# Substitutions in a nanobody designed against an Acinetobacter DUF3144 protein

The target was a DUF3144 domain-containing protein from Acinetobacter.

Target sequence: MNTSNSHSKTDQFDQTILNRLLAEDFGQPQLSDLAFYKLRAAAQIGNAISAMRNATNQHDFTQALNQADAFITAALDYEFIDLSEKAVWLEEMAAVVRIQTIGESA

Starting nanobody, numbered sequentially along the chain: QVQLVESGGGLVQPGGRLRLSCAASGFTFPILLMQWYRQSPGTERELVAAIAGQSDKSDYGDSVKGRFTISRDNAKTTVYLEMNSLKPEDTATYYCSAEANNKYYWGRGTQVTVSS

Folding the sequences together gives this model.
């Protein structure tokens, strides 16, 4: 546990994505487990794409894009979205990338 | 700072309807979910309904599915809970909550009492 912290940057990112997606903090009330996780997945992906849309510099844009991709990947792995939904999210991301010019100014 | 203010609670007869409102202000970061919770004395707080901050996707507790509807104003600062076919077991304090910045924010609650 403690001895791996210096090498755990990727692990922290992945764990942060999973924690946000799975909402495993105790004290949170129950909903239908699958429907709630599907709701949360859509909310996380939507917010990450919104952050891409609103970014004003390359760092923030790239960070938001990486988060959107990570949420989509994890949501598909957990079956909170299906391939059809993934394709819709990827097209929405692509549309944002096509209209952004800040990705070239870093 | 962040503020959530509920309104619309009251006394209603079984089979009746109420509409709760939650006005959100002071959020400087995106809201992930807006939620309605309820709690009766001596019970644990339960999640009643949730809606995403950026989409119309929503979900409901089993005991309220088909009777309650969560929605969001186009102005994006107010969330509603339309409660139909109310039952005595729906009697509770209803709390608005926002999940944002990996934290939960809470309103003060509004009382709903369903009684003959």

All structures and changes in binding described here were predicted computationally, and none was measured by experiment.

## CDR1 and neighbouring CDR2 positions

When binder leucine 32 was changed to tyrosine, contact with the target was predicted to weaken greatly. This CDR1 leucine had rested against Ala43 and Gln44 on a target helix, whereas the mutant could not be placed reliably. A rigid ring with a polar hydroxyl may have fitted this site poorly. The starting design remained the baseline.

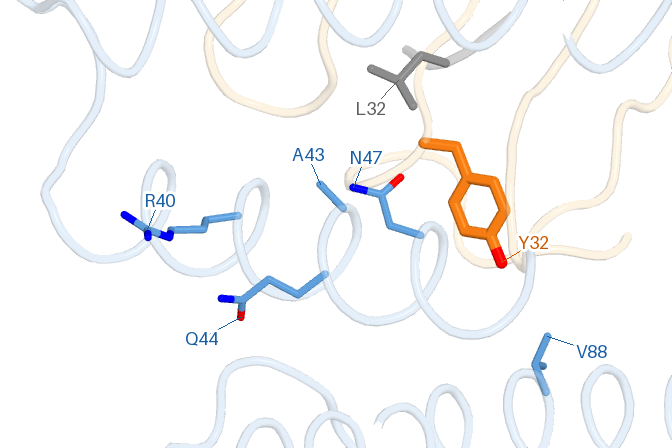
Leucine 32 to tyrosine near target Arg40, Ala43, Gln44 and Asn47, with the old side chain gray, the new one orange and target residues blue. Dashes in these pictures mark polar contacts in a single prediction; the text goes by what most predictions agree on, which may be fewer bonds.

Changing glycine 53 to alanine and serine 58 to threonine, both in CDR2, made predicted binding about the same. Gly53 had no stable contact, and Ala53 only grazed target Asn47. Thr58, like the serine, merely brushed target Leu39. The two added methyl groups apparently found little surface to cover, and neither was kept.

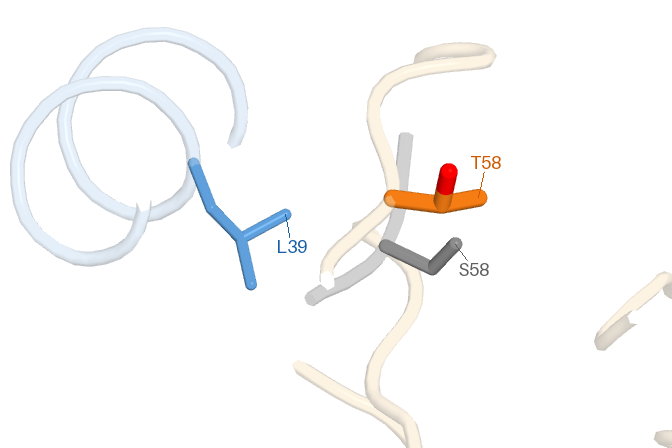
Serine 58 to threonine beside target Leu39.

Under a change of leucine 32 to serine, modelled binding was far worse. No dependable complex emerged. Serine is short and polar, and probably could not replace the hydrophobic cover that leucine gave target Ala43 and Gln44.

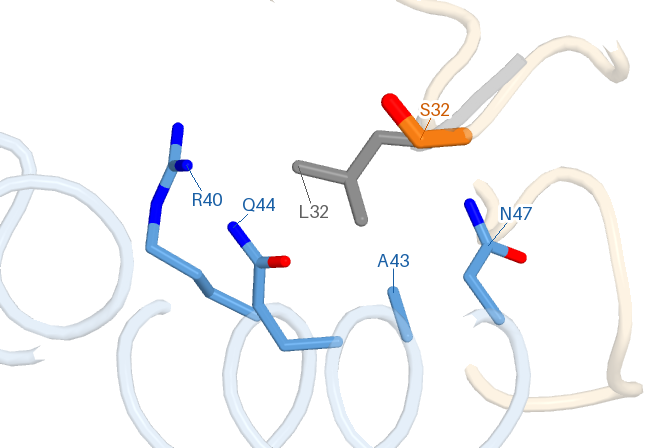
Leucine 32 to serine, overlaid on the baseline pose near target Ala43 and Gln44.

Changing proline 30 to glycine and leucine 33 to phenylalanine rendered the binder much less potent in predicted binding. In the baseline, these CDR1 residues had respectively skimmed target Asn47 and nestled against target Phe36 and Leu39. The mutant's position was uncertain. Glycine may have loosened the loop, or the phenyl ring may have crowded the hydrophobic patch, but the two effects could not be separated.

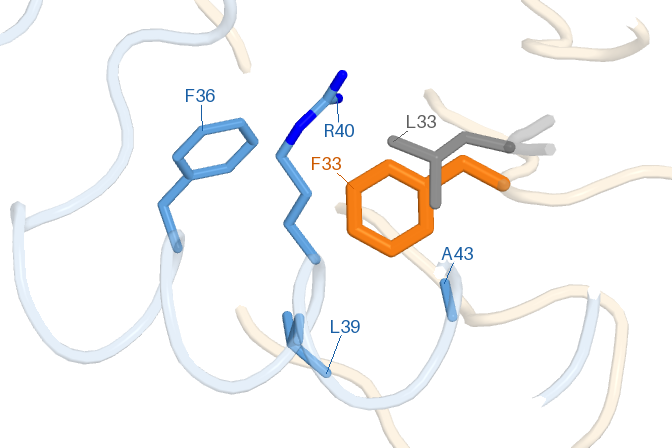
Leucine 33 to phenylalanine near target Phe36, Leu39, Arg40 and Ala43.

When methionine 34 was changed to leucine, binding was expected to weaken. Neither side chain at this CDR1 position touched the target consistently, so the contacts offered no explanation. The baseline retained methionine.

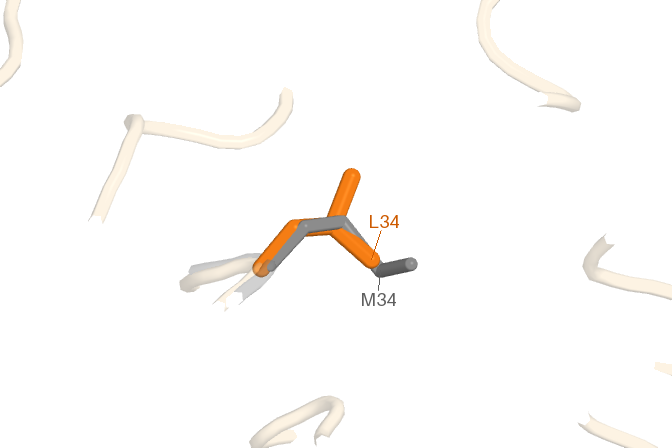
Methionine 34 to leucine, with the old binder overlaid on the new pose and no target residue close enough to draw.

Changing leucine 32 to isoleucine made computed binding far weaker. Leucine's contacts with target Ala43 and Gln44 gave way to an unresolved binding mode. The two isomers are similarly hydrophobic, but isoleucine branches next to the backbone, which suggested that the site was sensitive to shape.

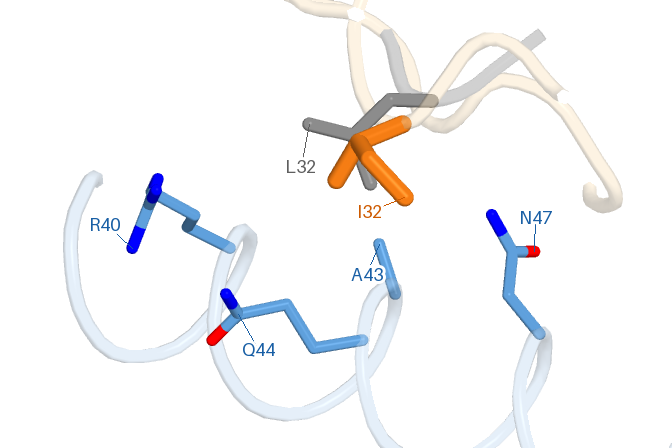
Leucine 32 to isoleucine near target Ala43 and Gln44.

## Binder position 59 and the CDR1 loop

Under the combined changes of leucine 32 to phenylalanine and aspartate 59 to valine, predicted binding was worse. Phe32 preserved the contacts with target Ala43 and Gln44 and also reached Arg40. In CDR2, Val59 lay against target Leu31, as the aspartate had, and added Leu39. A ring could therefore be accommodated at position 32, at least in this pairing, but broader contact did not bring a better result. Neither change could be blamed individually, and both were dropped.

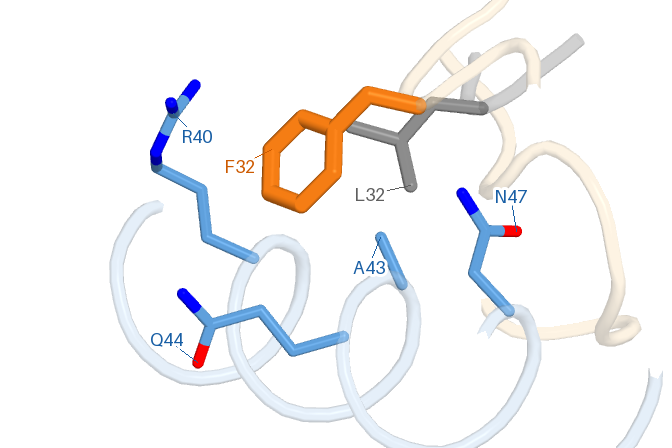
Leucine 32 to phenylalanine against target Arg40, Ala43 and Gln44.

Changing aspartate 59 to lysine rendered the binder far less potent at binding the target in the prediction. Asp59 had sat against target Leu31, while the lysine mutant had no credible placement. Although the acidic target residue Asp33 lay nearby, a long, positively charged side chain appeared to be a poor substitute for the compact carboxylate.

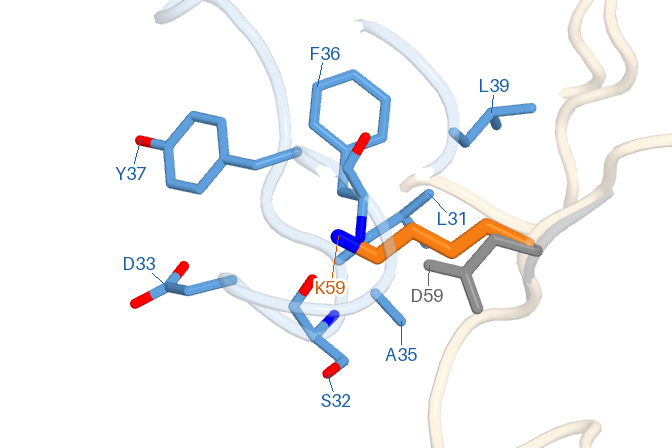
Aspartate 59 to lysine, overlaid on the baseline pose near target Leu31, Asp33, Phe36 and Leu39.

When isoleucine 31 was changed to histidine and alanine 50 to isoleucine, contact with the target was predicted to weaken sharply. The backbone of Ile31 in CDR1 had formed a hydrogen bond with target Asn47, and Ala50 in CDR2 had lightly touched target Leu39. The mutant did not settle into a trustworthy complex. Histidine could have disturbed the loop that presented this bond, or isoleucine could have been too bulky for the alanine's place.

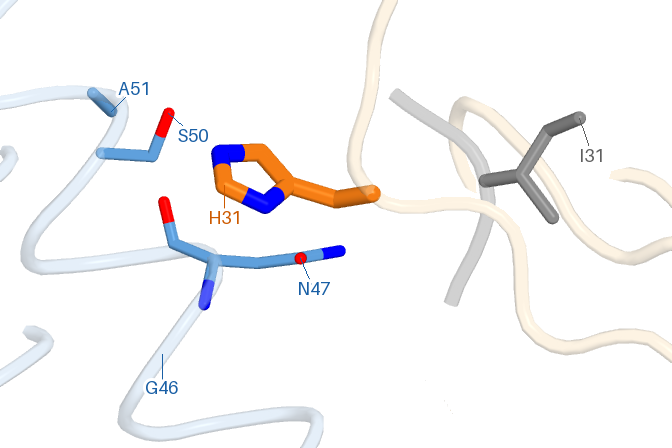
Isoleucine 31 to histidine, overlaid on the baseline pose near target Gly46, Asn47, Ser50 and Ala51.

Changing proline 30 to leucine made predicted binding stronger. Whereas proline had scarcely reached target Asn47, leucine lay against both Asn47 and Ser50. Its longer side chain probably covered more of the helix, since even polar residues offer carbon atoms for packing. This mutant became the baseline.

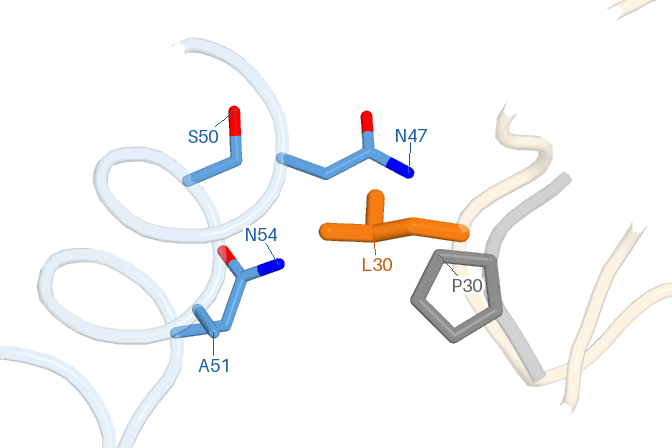
Proline 30 to leucine beside target Asn47, Ser50 and Ala51.

## CDR2 and the surroundings of the CDR3 salt bridge

Under the changes of leucine 33 to valine and glutamate 99 to aspartate, computed binding was much worse. Leu33 had engaged target Phe36 and Leu39, and Glu99 in CDR3 had formed a salt bridge with target Arg40. No reliable arrangement was found for the mutant. Each change preserved chemical character but removed one carbon, so either side chain may have fallen short of its partner.

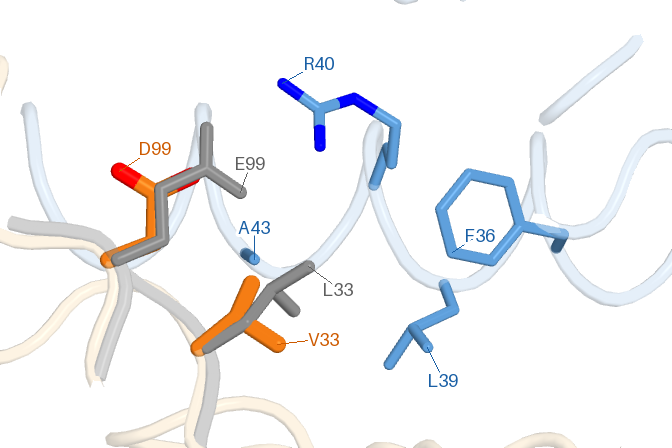
Leucine 33 to valine and glutamate 99 to aspartate, overlaid on the baseline pose near target Phe36, Leu39, Arg40 and Ala43.

Changing methionine 34 to leucine and glutamine 54 to asparagine rendered the binder more potent in modelled binding. Position 34 again made no lasting contact. In CDR2, Gln54 had simply leaned on target Asn47, but Asn54 formed hydrogen bonds with that residue and with the backbone of target Ala43. Elsewhere, binder Asn102 gained a hydrogen bond to target Arg20, and binder Ala52 eased away from Ala43.

The shorter amide seemed better placed for hydrogen bonding. It was the likelier source of the gain, because Leu34 alone had been unfavorable in the starting design, although Asn54 was never tested by itself. Both changes joined Leu30 in the new baseline.

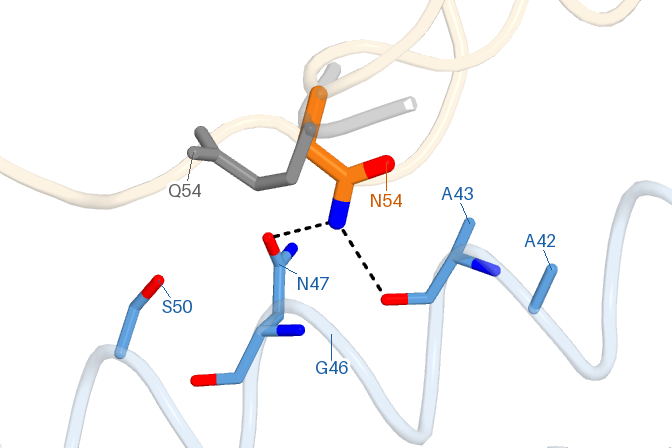
Glutamine 54 to asparagine near target Ala43, Gly46 and Asn47.

When alanine 52 was changed to valine, binding was expected to weaken greatly. This CDR2 alanine had only brushed target Leu39 and Ala43. Valine pressed against both, and the binder shifted. Binder Leu33 gained contact with target Arg40, but in the framework Tyr37 lost its packing and hydrogen bond with target Pro29, and Leu47 lost contact with target Gln30. The extra bulk probably levered the framework away from this target loop, so alanine was retained.

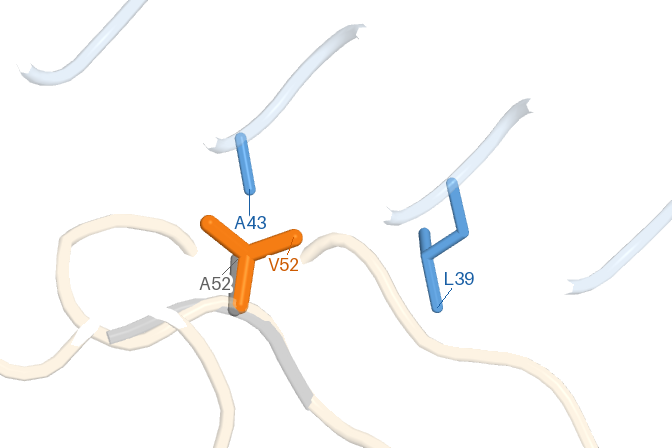
Alanine 52 to valine near target Leu39 and Ala43, with the old binder overlaid on the new pose.

Changing alanine 52 to histidine and glutamate 99 to valine made predicted binding far weaker. The mutant could not be positioned with confidence. Histidine added a ring beside target Leu39 and Ala43, where valine had already seemed too large. Val99 could not reproduce the glutamate's salt bridge with target Arg40 and may also have missed its contact with target Phe26. Either change could have accounted for the loss.

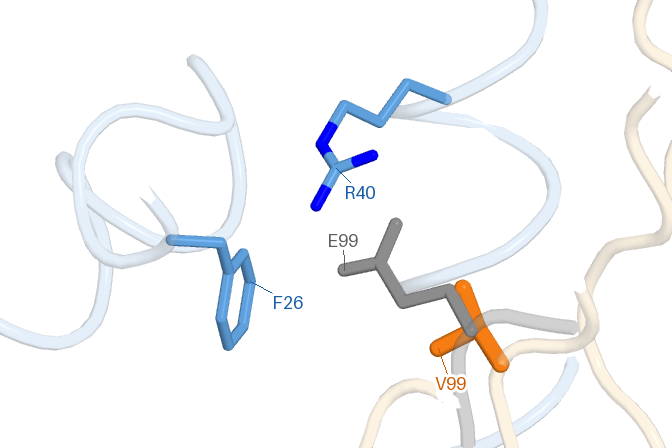
Glutamate 99 to valine, overlaid on the baseline pose near target Phe26 and Arg40.

Under the changes of asparagine 54 to histidine and glutamate 99 to phenylalanine, modelled binding was far worse. No convincing complex was obtained. Histidine may have been unable to match the asparagine's hydrogen bonds to target Ala43 and Asn47. Phenylalanine might have suited neighbouring target Phe26, but offered no charge to pair with Arg40. Their separate contributions remained unknown.

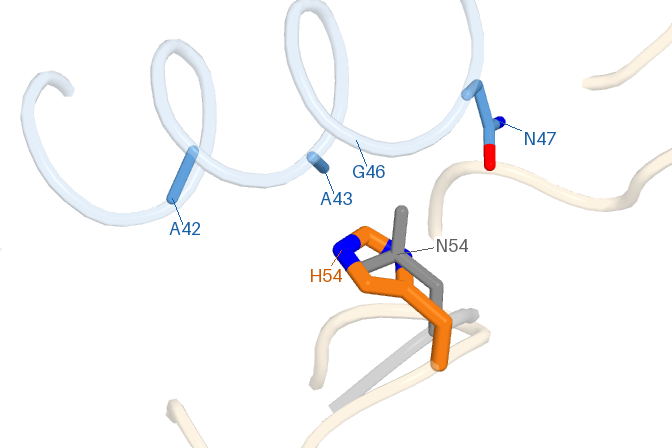
Asparagine 54 to histidine, overlaid on the baseline pose near target Ala43, Gly46 and Asn47.

Changing isoleucine 51 to valine rendered the binder neither clearly more nor clearly less potent in the prediction. Both residues at this CDR2 position made only glancing contact with target Leu39, so the missing carbon probably mattered little to the interface. The baseline kept isoleucine.

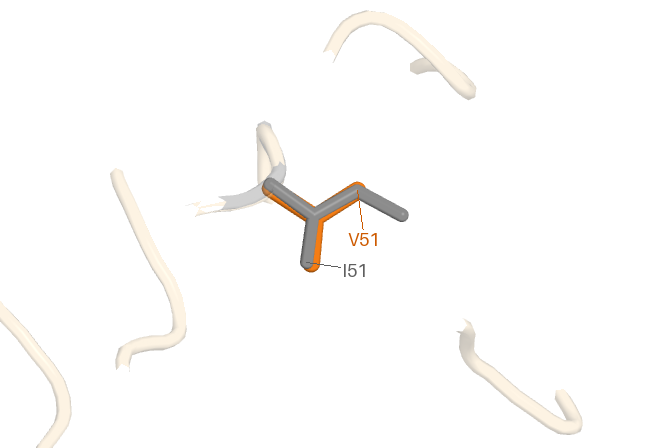
Isoleucine 51 to valine, with no target residue close enough to draw.

## The flanks of the interface

When leucine 32 was changed to tyrosine and tyrosine 104 to phenylalanine, contact with the target was predicted to weaken severely. Leu32 had covered target Ala43 and Gln44, and Tyr104 in CDR3 had rested on target Phe26 and Gln28. The mutant had no well-defined placement. Tyr32 alone had done the same to the starting design, so the result said little about the hydroxyl of Tyr104.

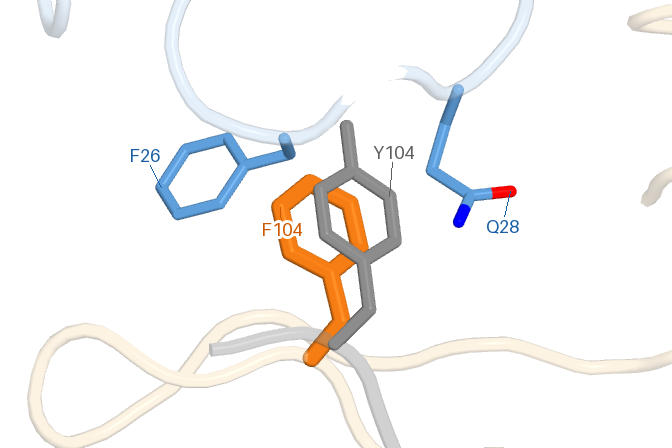
Tyrosine 104 to phenylalanine, overlaid on the baseline pose near target Phe26 and Gln28.

Changing leucine 30 to isoleucine and aspartate 59 to valine made computed binding much weaker. Leu30 had lain against target Asn47, which Ile30 hardly reached. Asp59 had contacted target Leu31, Ala35 and Phe36 and formed a hydrogen bond with the Phe36 backbone, despite sitting near the like charge of target Asp33. Val59 touched Ala35, Phe36 and Leu39 but lost that bond.

Binder Leu33 gained contact with target Arg40. However, the hydrogen bonds from binder Ile31 to target Asn47 and from binder Tyr37 to target Pro29 disappeared, as did the contact of binder Leu47 with target Gln30. Any relief of charge repulsion was apparently outweighed by these losses, which could not be assigned to either change alone. Neither was kept.

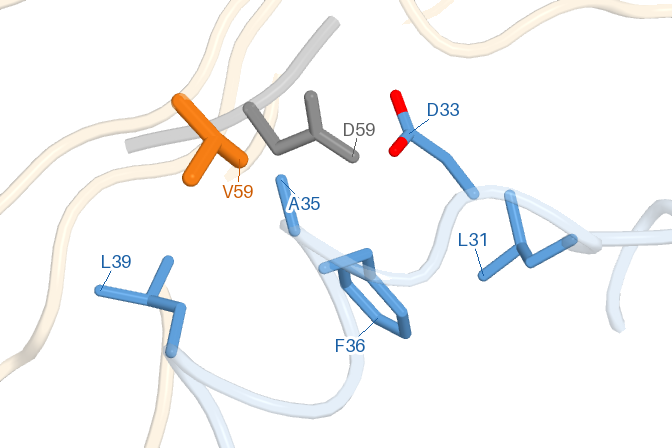
Aspartate 59 to valine near target Leu31, Asp33, Ala35, Phe36 and Leu39.

## The complete interface

The best design carried proline 30 to leucine, methionine 34 to leucine and glutamine 54 to asparagine. It was predicted to bind far better than the starting nanobody, and its interface was modelled with confidence.

Final sequence: QVQLVESGGGLVQPGGRLRLSCAASGFTFLILLLQWYRQSPGTERELVAAIAGNSDKSDYGDSVKGRFTISRDNAKTTVYLEMNSLKPEDTATYYCSAEANNKYYWGRGTQVTVSS

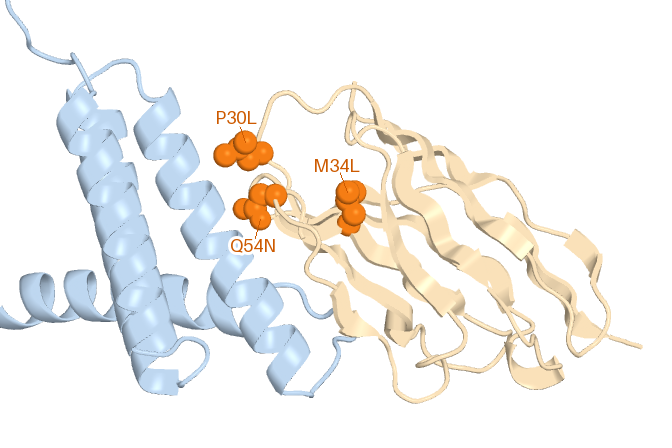
The whole final complex, with the target pale blue, the binder pale orange and side chains that differ from the start shown as orange spheres.

Along the target helix, the predictions favored three binder leucines: Leu30 against Asn47, Leu32 against Ala43 and Gln44, and Leu33 against Phe36 and Leu39. They also favored a short amide at binder position 54, which shared target Asn47 with the backbone of binder Ile31, and a small residue at position 52. Glutamate at 99, paired with target Arg40, and aspartate at 59, bonded to the target Phe36 backbone, were preferred, although position 99 was only varied alongside other changes.

Further support came from binder Tyr37, Leu47, Tyr104 and Trp106 on the target loop from Phe26 to Leu31, and from a salt bridge between binder Lys65 and target Asp33. The predictions argued against tyrosine, serine or isoleucine at 32, lysine at 59 and added bulk at 52, and more tentatively against shortening or neutralizing Glu99. Overall, they favored side chains that fitted the helix closely while leaving the framework seated on the adjoining loop.